Q: The target is the carrier domain of malformin synthetase mlfA from Aspergillus homomorphus: MPSTAAERKMQELVATVLGRGVSEIGMDDSFFYLGGDSVQAMRLVAEGRHQGLALSLRAIFDAPRLGDLAYRTTNLV

The starting antibody Fv, numbered sequentially along each chain, is: VH: QVELVQSGAEVKKPGESLKISCKGSGYGFNNYFVGWVRQAPGKGLEWMGIILLVESLTRYSPSFQGQVTISADKSISTAYLQWSSLKASDTAMYYCATGRGPSSRFEYWGQGTLVTVSS VL: DIALTQPASVSGSPGQSITISCTGTSSDVRVWNFVSWYQQHPGKAPKLMIYDVSKRPSGVSNRFSGSKSGNTASLTISGLQAEDEADYYCSSPGRNPTYGVFGGGTKLTVL

The two are predicted to dock like this:
């Protein structure tokens, strides 16, 4: 479950893109283990950027956990 | 509807290089994964690796990491499988396949490319 | 990494139902949500018959069904026909969902 504002924002974005309930999206889940596909990943990038997140297809592809993805998109270090 | 057309059969000698191709058609093809699957004569299917054409993002099965190179040219909707130095044990049928996810769901398959490596 | 074990062969008579098993070494239940089954006739490319455990692609007969229990997935073919004689492969994600694995394959003979 999310414990940071970034994790909650990621949870909401993924839920919207996948058409799922927010409570169905855990931070230990992979976008692909939630049933996400490449087209939906592109939608996640676009929606994330609209909301000011530094998402990329590479970041989604490389992240084993949504929590890791949330961390990467909000850290400037 | 997606169609995948692979390059023709190859007869090679050990030590030679080879690059085979898989050309896709259909709306949005560059946004899907293309996977390569090996089948040695009389043997089962082996998952080799995938590429997401739009970003050239690759992943290899651990068994094939460092053994082959997967690449793409998205301007012509084509994925490639390449060896720098073929071995007799590379003799096999090689399929490309495409799907919306990076693993186990290959919806469309090419016809296969038979590669024979013998002296 | 994950190993998927299938019986080497199964057989059945026309009209019967048969089941092919696929047992994996992974305890990660998420892997078992994405099991696929492929049919391969001699000399032909594989064809996707089942994905996400139990879903059929458009054009696949409803005689083909999939299920899972624990770390075992199953493909069931009802109303067995001569044309069902083929090799069948299960597949799943590997340890990382960005690559996959195949089972060793099962030869189905229709007697």
């Amino acid at each position: 479950m999310p414990s940071t504002a970034a994790e909650r924002k990621m949870q909401e974005l993924v839920a919207t893109v996948l058409g799922r309930g927010v409570s169905e999206i855990g931070m230990d889940d992979s976008f692909f283990y939630l049933g996400g596909d490449s087209v939906q990943a592109m939608r996640l990038v676009a929606e994330g950027r609209h909301q000011g997140l530094a998402l990329s297809l590479r970041a989604i592809f490389d992240a084993p956990r949504l929590g890791d993805l949330a961390y990467r998109t909000t850290n400037l270090v | 509807q997606v169609e995948l057309v692979q390059s023709g059969a190859e007869v090679k000698k050990p030590g030679e290089s080879l690059k085979i191709s898989c050309k896709g058609s259909g709306y949005g093809f560059n946004n899907y994964f293309v996977g390569w699957v090996r089948q040695a004569p009389g043997k089962g299917l082996e998952w080799m690796g995938i590429i997401l054409l739009v970003e050239s993002l690759t992943r290899y099965s651990p068994s094939f990491q460092g053994q082959v190179t997967i690449s793409a040219d998205k301007s012509i909707s084509t994925a490639y499988l390449q060896w720098s130095s073929l071995k007799a044990s590379d003799t096999a049928m090689y399929y490309c396949a495409t799907g919306r996810g990076p693993s186990s769901r290959f919806e469309y398959w090419g016809q296969g490319t038979l590669v024979t490596v013998s002296s | 990494d994950i190993a998927l074990t299938q019986p080497a062969s199964v057989s059945g008579s026309p009209g019967q139902s048969i089941t092919i098993s696929c047992t994996g070494t992974s305890s990660d239940v998420r892997v078992w949500n994405f099991v696929s089954w492929y049919q391969q006739h001699p000399g032909k490319a594989p064809k996707l018959m089942i994905y996400d455990v139990s879903k059929r692609p458009s054009g696949v007969s409803n005689r083909f069904s999939g299920s899972k229990s624990g770390n075992t997935a199953s493909l069931t073919i009802s109303g067995l026909q001569a044309e069902d004689e083929a090799d069948y492969y299960c597949s799943s994600p590997g340890r990382n969902p960005t690559y996959g694995v195949f089972g060793g394959g099962t030869k189905l003979t229709v007697l």

A: Every structure and binding outcome here is a computed prediction, not a measurement.

Q: How do H:p.Phe33Leu in the heavy chain and L:p.Arg30His in the light chain affect affinity?

A: Predicted affinity decreases, so the start remains the working design. H:Leu33 keeps target Phe61 but loses Ser38, while L:His30 keeps target Tyr33 but loses the hydrogen bond to Asp28's backbone. Other contacts shift too, and neither substitution can be singled out.

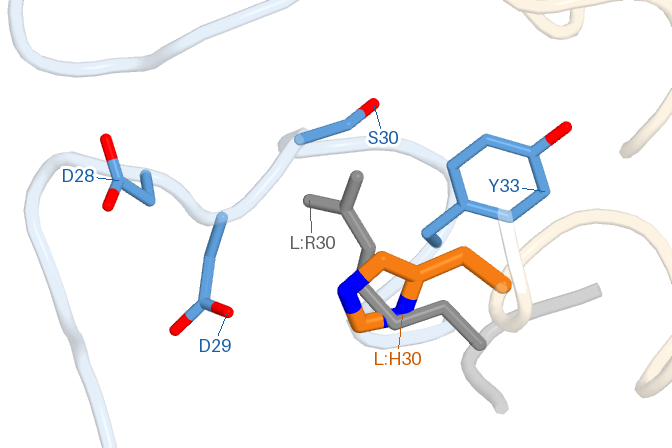
L:p.Arg30His with target Asp28, Asp29, Ser30 and Tyr33 (old side chain gray, new orange, target blue). Throughout, dashed lines are the polar contacts of just the one model drawn; the text goes by what most predictions agree on, which may be fewer bonds.

Q: Imagine H:p.Phe33Leu paired with H:p.Ile50Phe. How would affinity compare?

A: It is predicted to be comparable, and neither is kept. H:Leu33 again loses target Ser38, and the bulkier H:Phe50 loses isoleucine's packing on target Phe61. H:Arg59 also comes near the like-charged target Arg58, without an evident net cost.

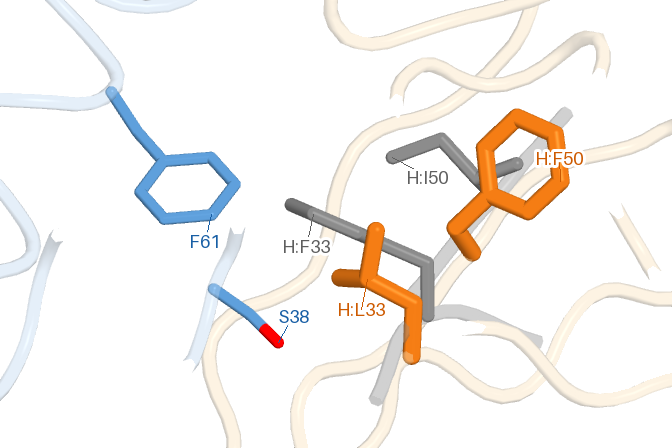
H:p.Phe33Leu and H:p.Ile50Phe with target Ser38 and Phe61.

Q: Should I expect H:p.Arg100Asn with L:p.Phe34Met to boost binding?

A: No, expect a decline; both are dropped. H:Arg100 forms a salt bridge with target Asp37 and a backbone hydrogen bond with Ser38, while L:Phe34 rests against target Tyr33 and Gly35. The variant cannot be placed reliably on the target, so its contacts offer no explanation.

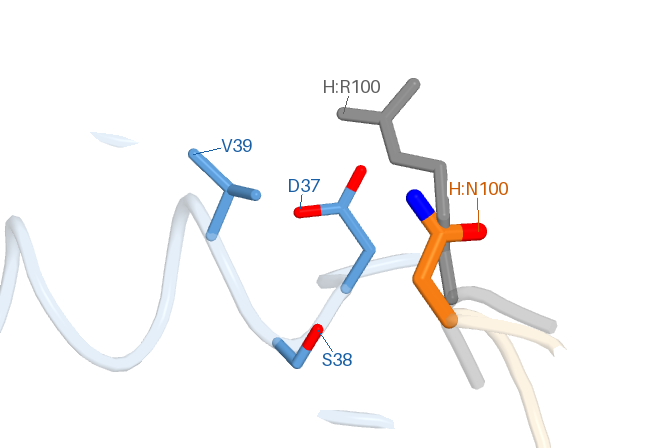
H:p.Arg100Asn with target Asp37, Ser38 and Val39.

Q: What is the effect of H:p.Arg59Trp with L:p.Thr98Trp?

A: None is discernible in predicted affinity, so neither stays. Both tryptophans lie against target Phe61. H:Trp59 adds target Arg58 but trades the Asp62 salt bridge for a hydrogen bond. L:Trp98 reaches target Phe32 and hydrogen-bonds to Phe61's backbone, while H:Ile50 loses its contact. Gains and losses may cancel.

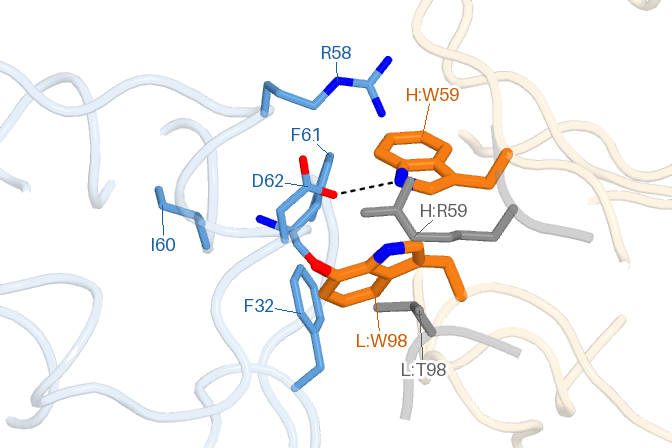
H:p.Arg59Trp and L:p.Thr98Trp with target Phe32, Arg58, Ile60, Phe61 and Asp62.

Q: How would a variant with H:p.Glu107Asp and L:p.Asn96Glu compare?

A: Its predicted affinity is higher, and it becomes the working design. The contacts do not say why: before and after, H:107 has no stable contact and L:96 only grazes target Tyr33.

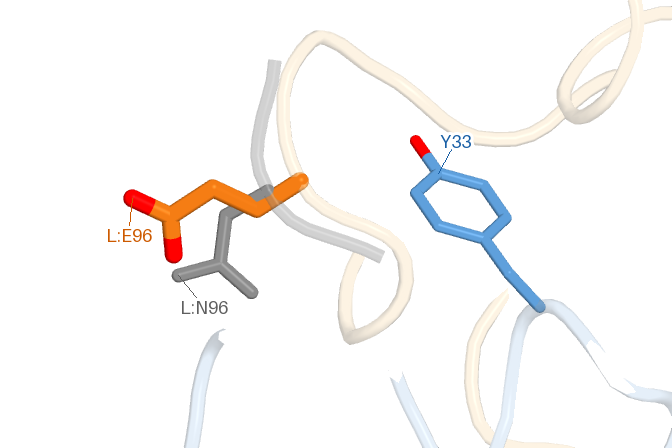
L:p.Asn96Glu with target Tyr33.

Q: Should H:p.Asn31Ser with H:p.Gly101Arg boost binding?

A: Yes, a boost is predicted, and both carry forward. H:Ser31 in CDR-H1 keeps the backbone hydrogen bond to target Ser38 but loses Met42 here. Unlike glycine, H:Arg101 in CDR-H3 reaches target Asp37, whose negative charge plausibly suits it. The backbones of L:Gly94 and L:Arg95 also gain hydrogen bonds to target Tyr33.

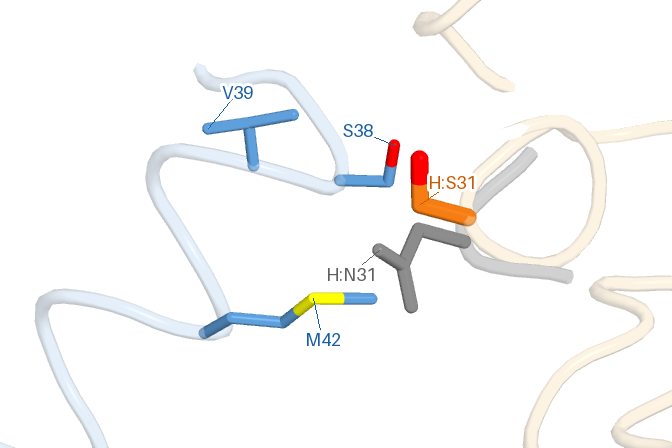
H:p.Asn31Ser with target Ser38, Val39 and Met42.

Q: Evaluate H:p.Val54Trp with H:p.Thr58Met, both in CDR-H2.

A: Modelled affinity decreases, so both are discarded. H:Val54 only brushes target Leu57, whereas tryptophan leans on Met42; H:58 stays marginal to target Phe61. The added bulk may fit poorly, though the contacts do not establish that.

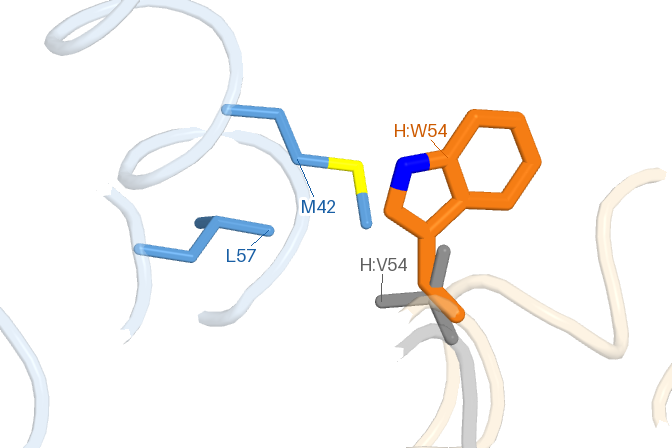
H:p.Val54Trp with target Met42 and Leu57.

Q: Suppose the working design takes H:p.Phe33Tyr and H:p.Leu57Ile. How does it compare?

A: Predicted affinity is roughly unchanged, and neither is adopted. H:Tyr33 holds target Ser38 and Phe61 but loses Phe32, which phenylalanine now reaches. H:Ile57, similarly hydrophobic to leucine, still covers target Leu57, Arg58 and Phe61. Elsewhere, target Phe61 gains contacts while Tyr33 loses its new hydrogen bonds.

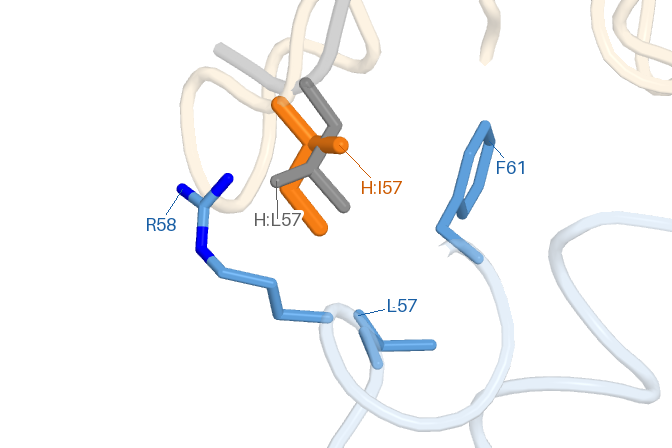
H:p.Leu57Ile with target Leu57, Arg58 and Phe61.

Q: Should I expect a boost from H:p.Thr58Val with L:p.Arg95Gln?

A: No, expect no change; the working design stands. H:58 hardly meets target Phe61 either way. L:95 still hydrogen-bonds to target Tyr33 through its own backbone, which probably makes the side chain replaceable.

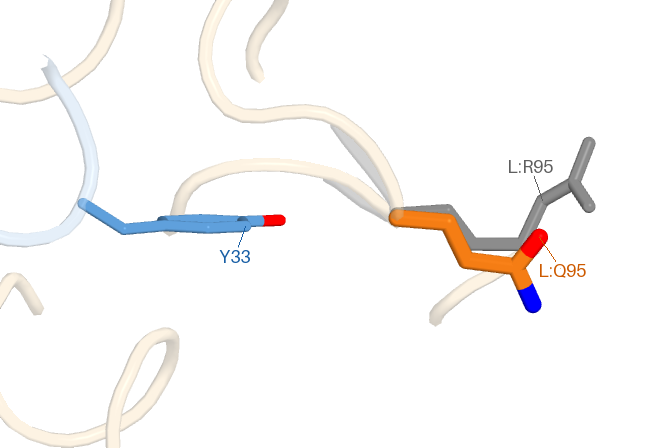
L:p.Arg95Gln with target Tyr33.

Q: What do H:p.Phe106Tyr and L:p.Phe34Leu do to affinity?

A: Computed affinity increases, and both join the working design. H:106 makes no lasting target contact in either form. The smaller L:Leu34 in CDR-L1 keeps target Tyr33 and releases Gly35. H:Arg59 gains a hydrogen bond to target Phe61's backbone, so the benefit may be indirect.

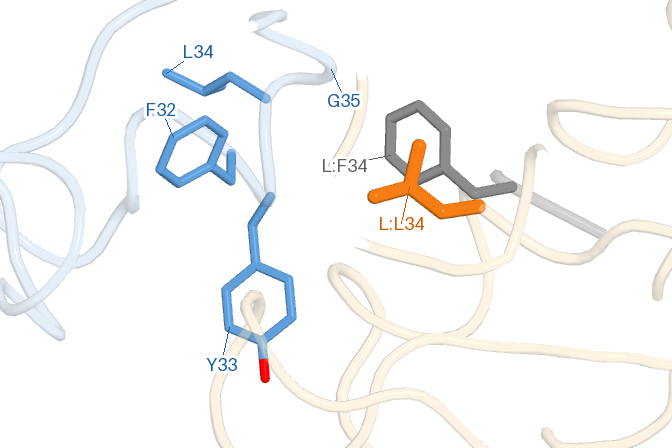
L:p.Phe34Leu with target Phe32, Tyr33, Leu34 and Gly35.

Q: Imagine adding H:p.Glu55Met and L:p.Pro93Glu. How would affinity compare?

A: It is predicted to be lower, so neither stays. H:55 still contacts target Leu57, and L:93 target Tyr33, leaving the decline unexplained by contacts. Losing proline's rigidity in CDR-L3 is one possibility.

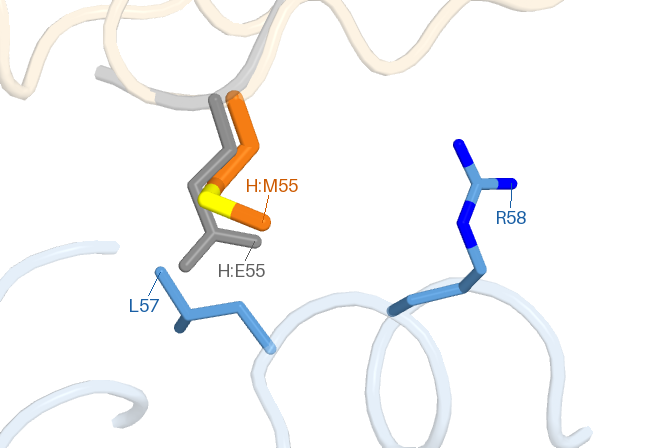
H:p.Glu55Met with target Leu57 and Arg58.

Q: Would H:p.Ser31Ile with H:p.Phe33Ser boost binding?

A: No, expect a large decline; both are rejected. H:Ile31 keeps the backbone bond to target Ser38 but contacts Val39 instead of Met42, which serine has regained. H:Ser33 loses the ring's packing on target Phe32, Ser38 and Phe61, and H:Ile50 and L:Val31 also disengage. A small polar residue probably leaves this aromatic patch uncovered, though its effect is not isolated.

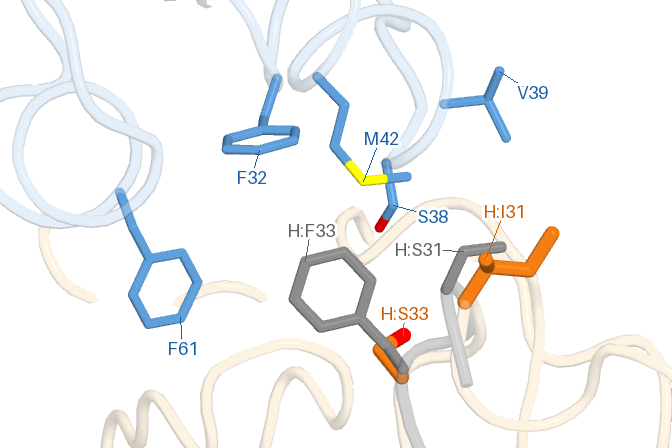
H:p.Ser31Ile and H:p.Phe33Ser with target Phe32, Ser38, Val39, Met42 and Phe61.

Q: Evaluate L:p.Arg30Gly with L:p.Glu96Asp.

A: No effect on affinity is predicted, and neither is kept. L:Gly30 gives up the hydrogen bond to target Asp28 and only skims Tyr33, as L:96 does in both forms. The contacts of L:Arg30 thus seem dispensable.

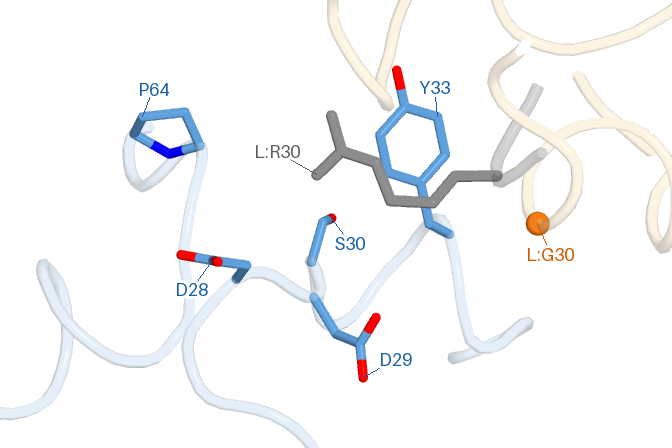
L:p.Arg30Gly with target Asp28, Asp29, Ser30, Tyr33 and Pro64.

Q: How would a variant with H:p.Leu57Ile and L:p.Glu96Asn compare?

A: Its modelled affinity is comparable, so the working design stands. H:Ile57 again preserves leucine's contacts, and the restored L:Asn96 grazes target Pro64 as well as Tyr33. Glutamate at L:96 appears unnecessary in this setting.

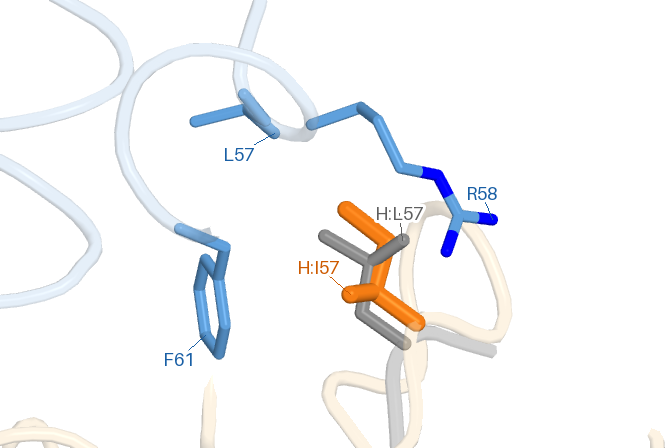
H:p.Leu57Ile with target Leu57, Arg58 and Phe61.

Q: Should I expect H:p.Arg100His with L:p.Arg30His to boost binding?

A: No, expect no change; neither carries forward. H:Arg100 has no salt bridge in the current working design, and histidine reproduces its packing on target Asp37 and Val39 and its backbone bonding to Ser38. L:His30 keeps target Tyr33 and hydrogen-bonds to Asp29 instead of Asp28.

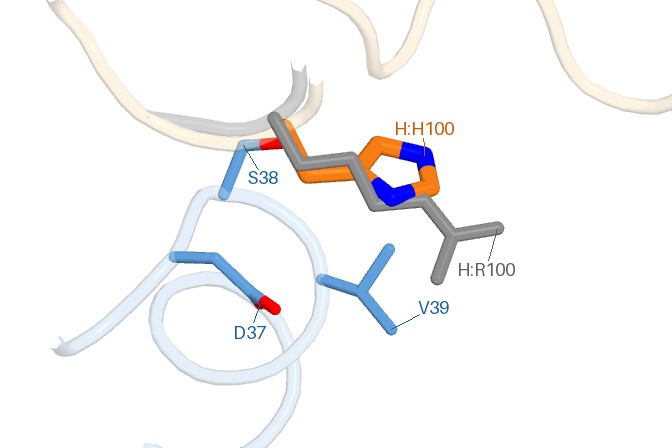
H:p.Arg100His with target Asp37, Ser38 and Val39.

Q: What is the effect of H:p.Ser31Asn with L:p.Leu34Ile?

A: Predicted affinity holds level, and neither is adopted. H:31 retains target Ser38 and Met42, and L:34 retains target Tyr33. Since asparagine returns without evident cost, H:Arg101 is the likelier source of the earlier gain it shares with H:Ser31.

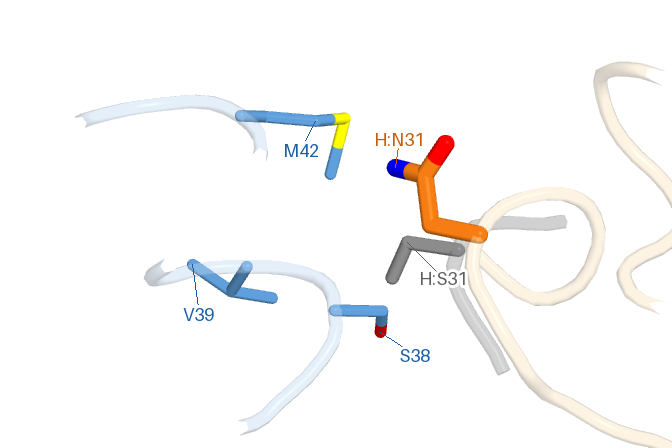
H:p.Ser31Asn with target Ser38, Val39 and Met42.

Q: Imagine a variant differing only by H:p.Ser31Trp and H:p.Arg101Thr. How would it compare?

A: Its predicted affinity is lower, so both are dropped. H:Trp31 keeps serine's contacts. H:Thr101 still touches target Asp37 but loses the packing and hydrogen bond with Gly35, although H:Arg100 recovers its salt bridge. Threonine's shorter reach may be responsible, but tryptophan's bulk cannot be excluded.

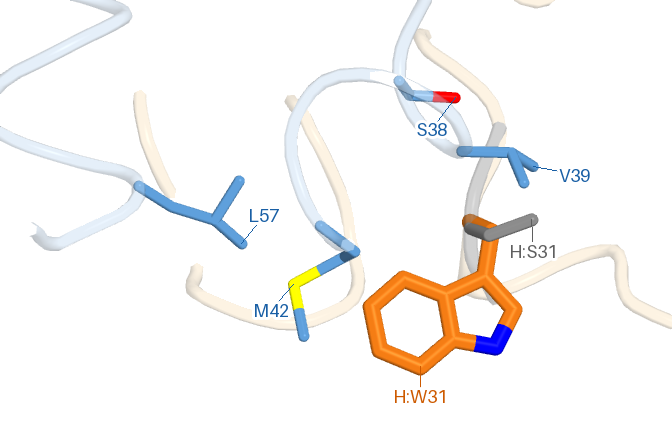
H:p.Ser31Trp with target Ser38, Val39, Met42 and Leu57.

Q: Which design is best overall?

A: The one carrying H:p.Asn31Ser, H:p.Gly101Arg, H:p.Phe106Tyr, H:p.Glu107Asp, L:p.Phe34Leu and L:p.Asn96Glu. It is predicted to bind far better than the start, with a confidently modelled interface.

Its sequence is: VH: QVELVQSGAEVKKPGESLKISCKGSGYGFNSYFVGWVRQAPGKGLEWMGIILLVESLTRYSPSFQGQVTISADKSISTAYLQWSSLKASDTAMYYCATGRRPSSRYDYWGQGTLVTVSS VL: DIALTQPASVSGSPGQSITISCTGTSSDVRVWNLVSWYQQHPGKAPKLMIYDVSKRPSGVSNRFSGSKSGNTASLTISGLQAEDEADYYCSSPGREPTYGVFGGGTKLTVL

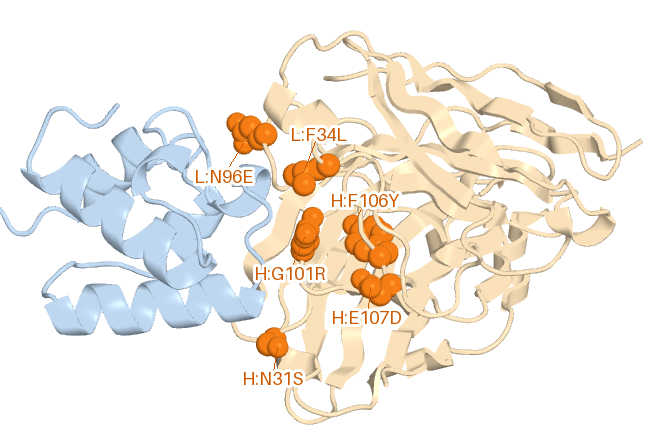
The final complex, with the target pale blue, the binder pale orange and substituted side chains as orange spheres.

Q: What does this target want from a binder?

A: The predictions favor hydrophobic cover for target Phe32 and Phe61, with an aromatic or sizeable nonpolar residue at H:33, supported by H:Ile50, L:Thr98 and leucine or isoleucine at H:57. Beside them, H:Arg59 pairs with target Asp62.

Along target Gly35 to Met42, they favor a long, positive arginine at H:101, serine or asparagine at H:31, and arginine or histidine at H:100, with the backbones of H:31 and H:100 holding target Ser38. Around target Tyr33, they favor leucine or isoleucine at L:34 and the prolines and backbone hydrogen bonds of CDR-L3.

They most strongly disfavor serine at H:33 combined with isoleucine at H:31. They also argue against extra bulk at H:54 and H:58, asparagine at H:100, threonine at H:101, and replacing H:Glu55 and L:Pro93 together. Because every variant pairs substitutions, these single-position preferences remain inferences.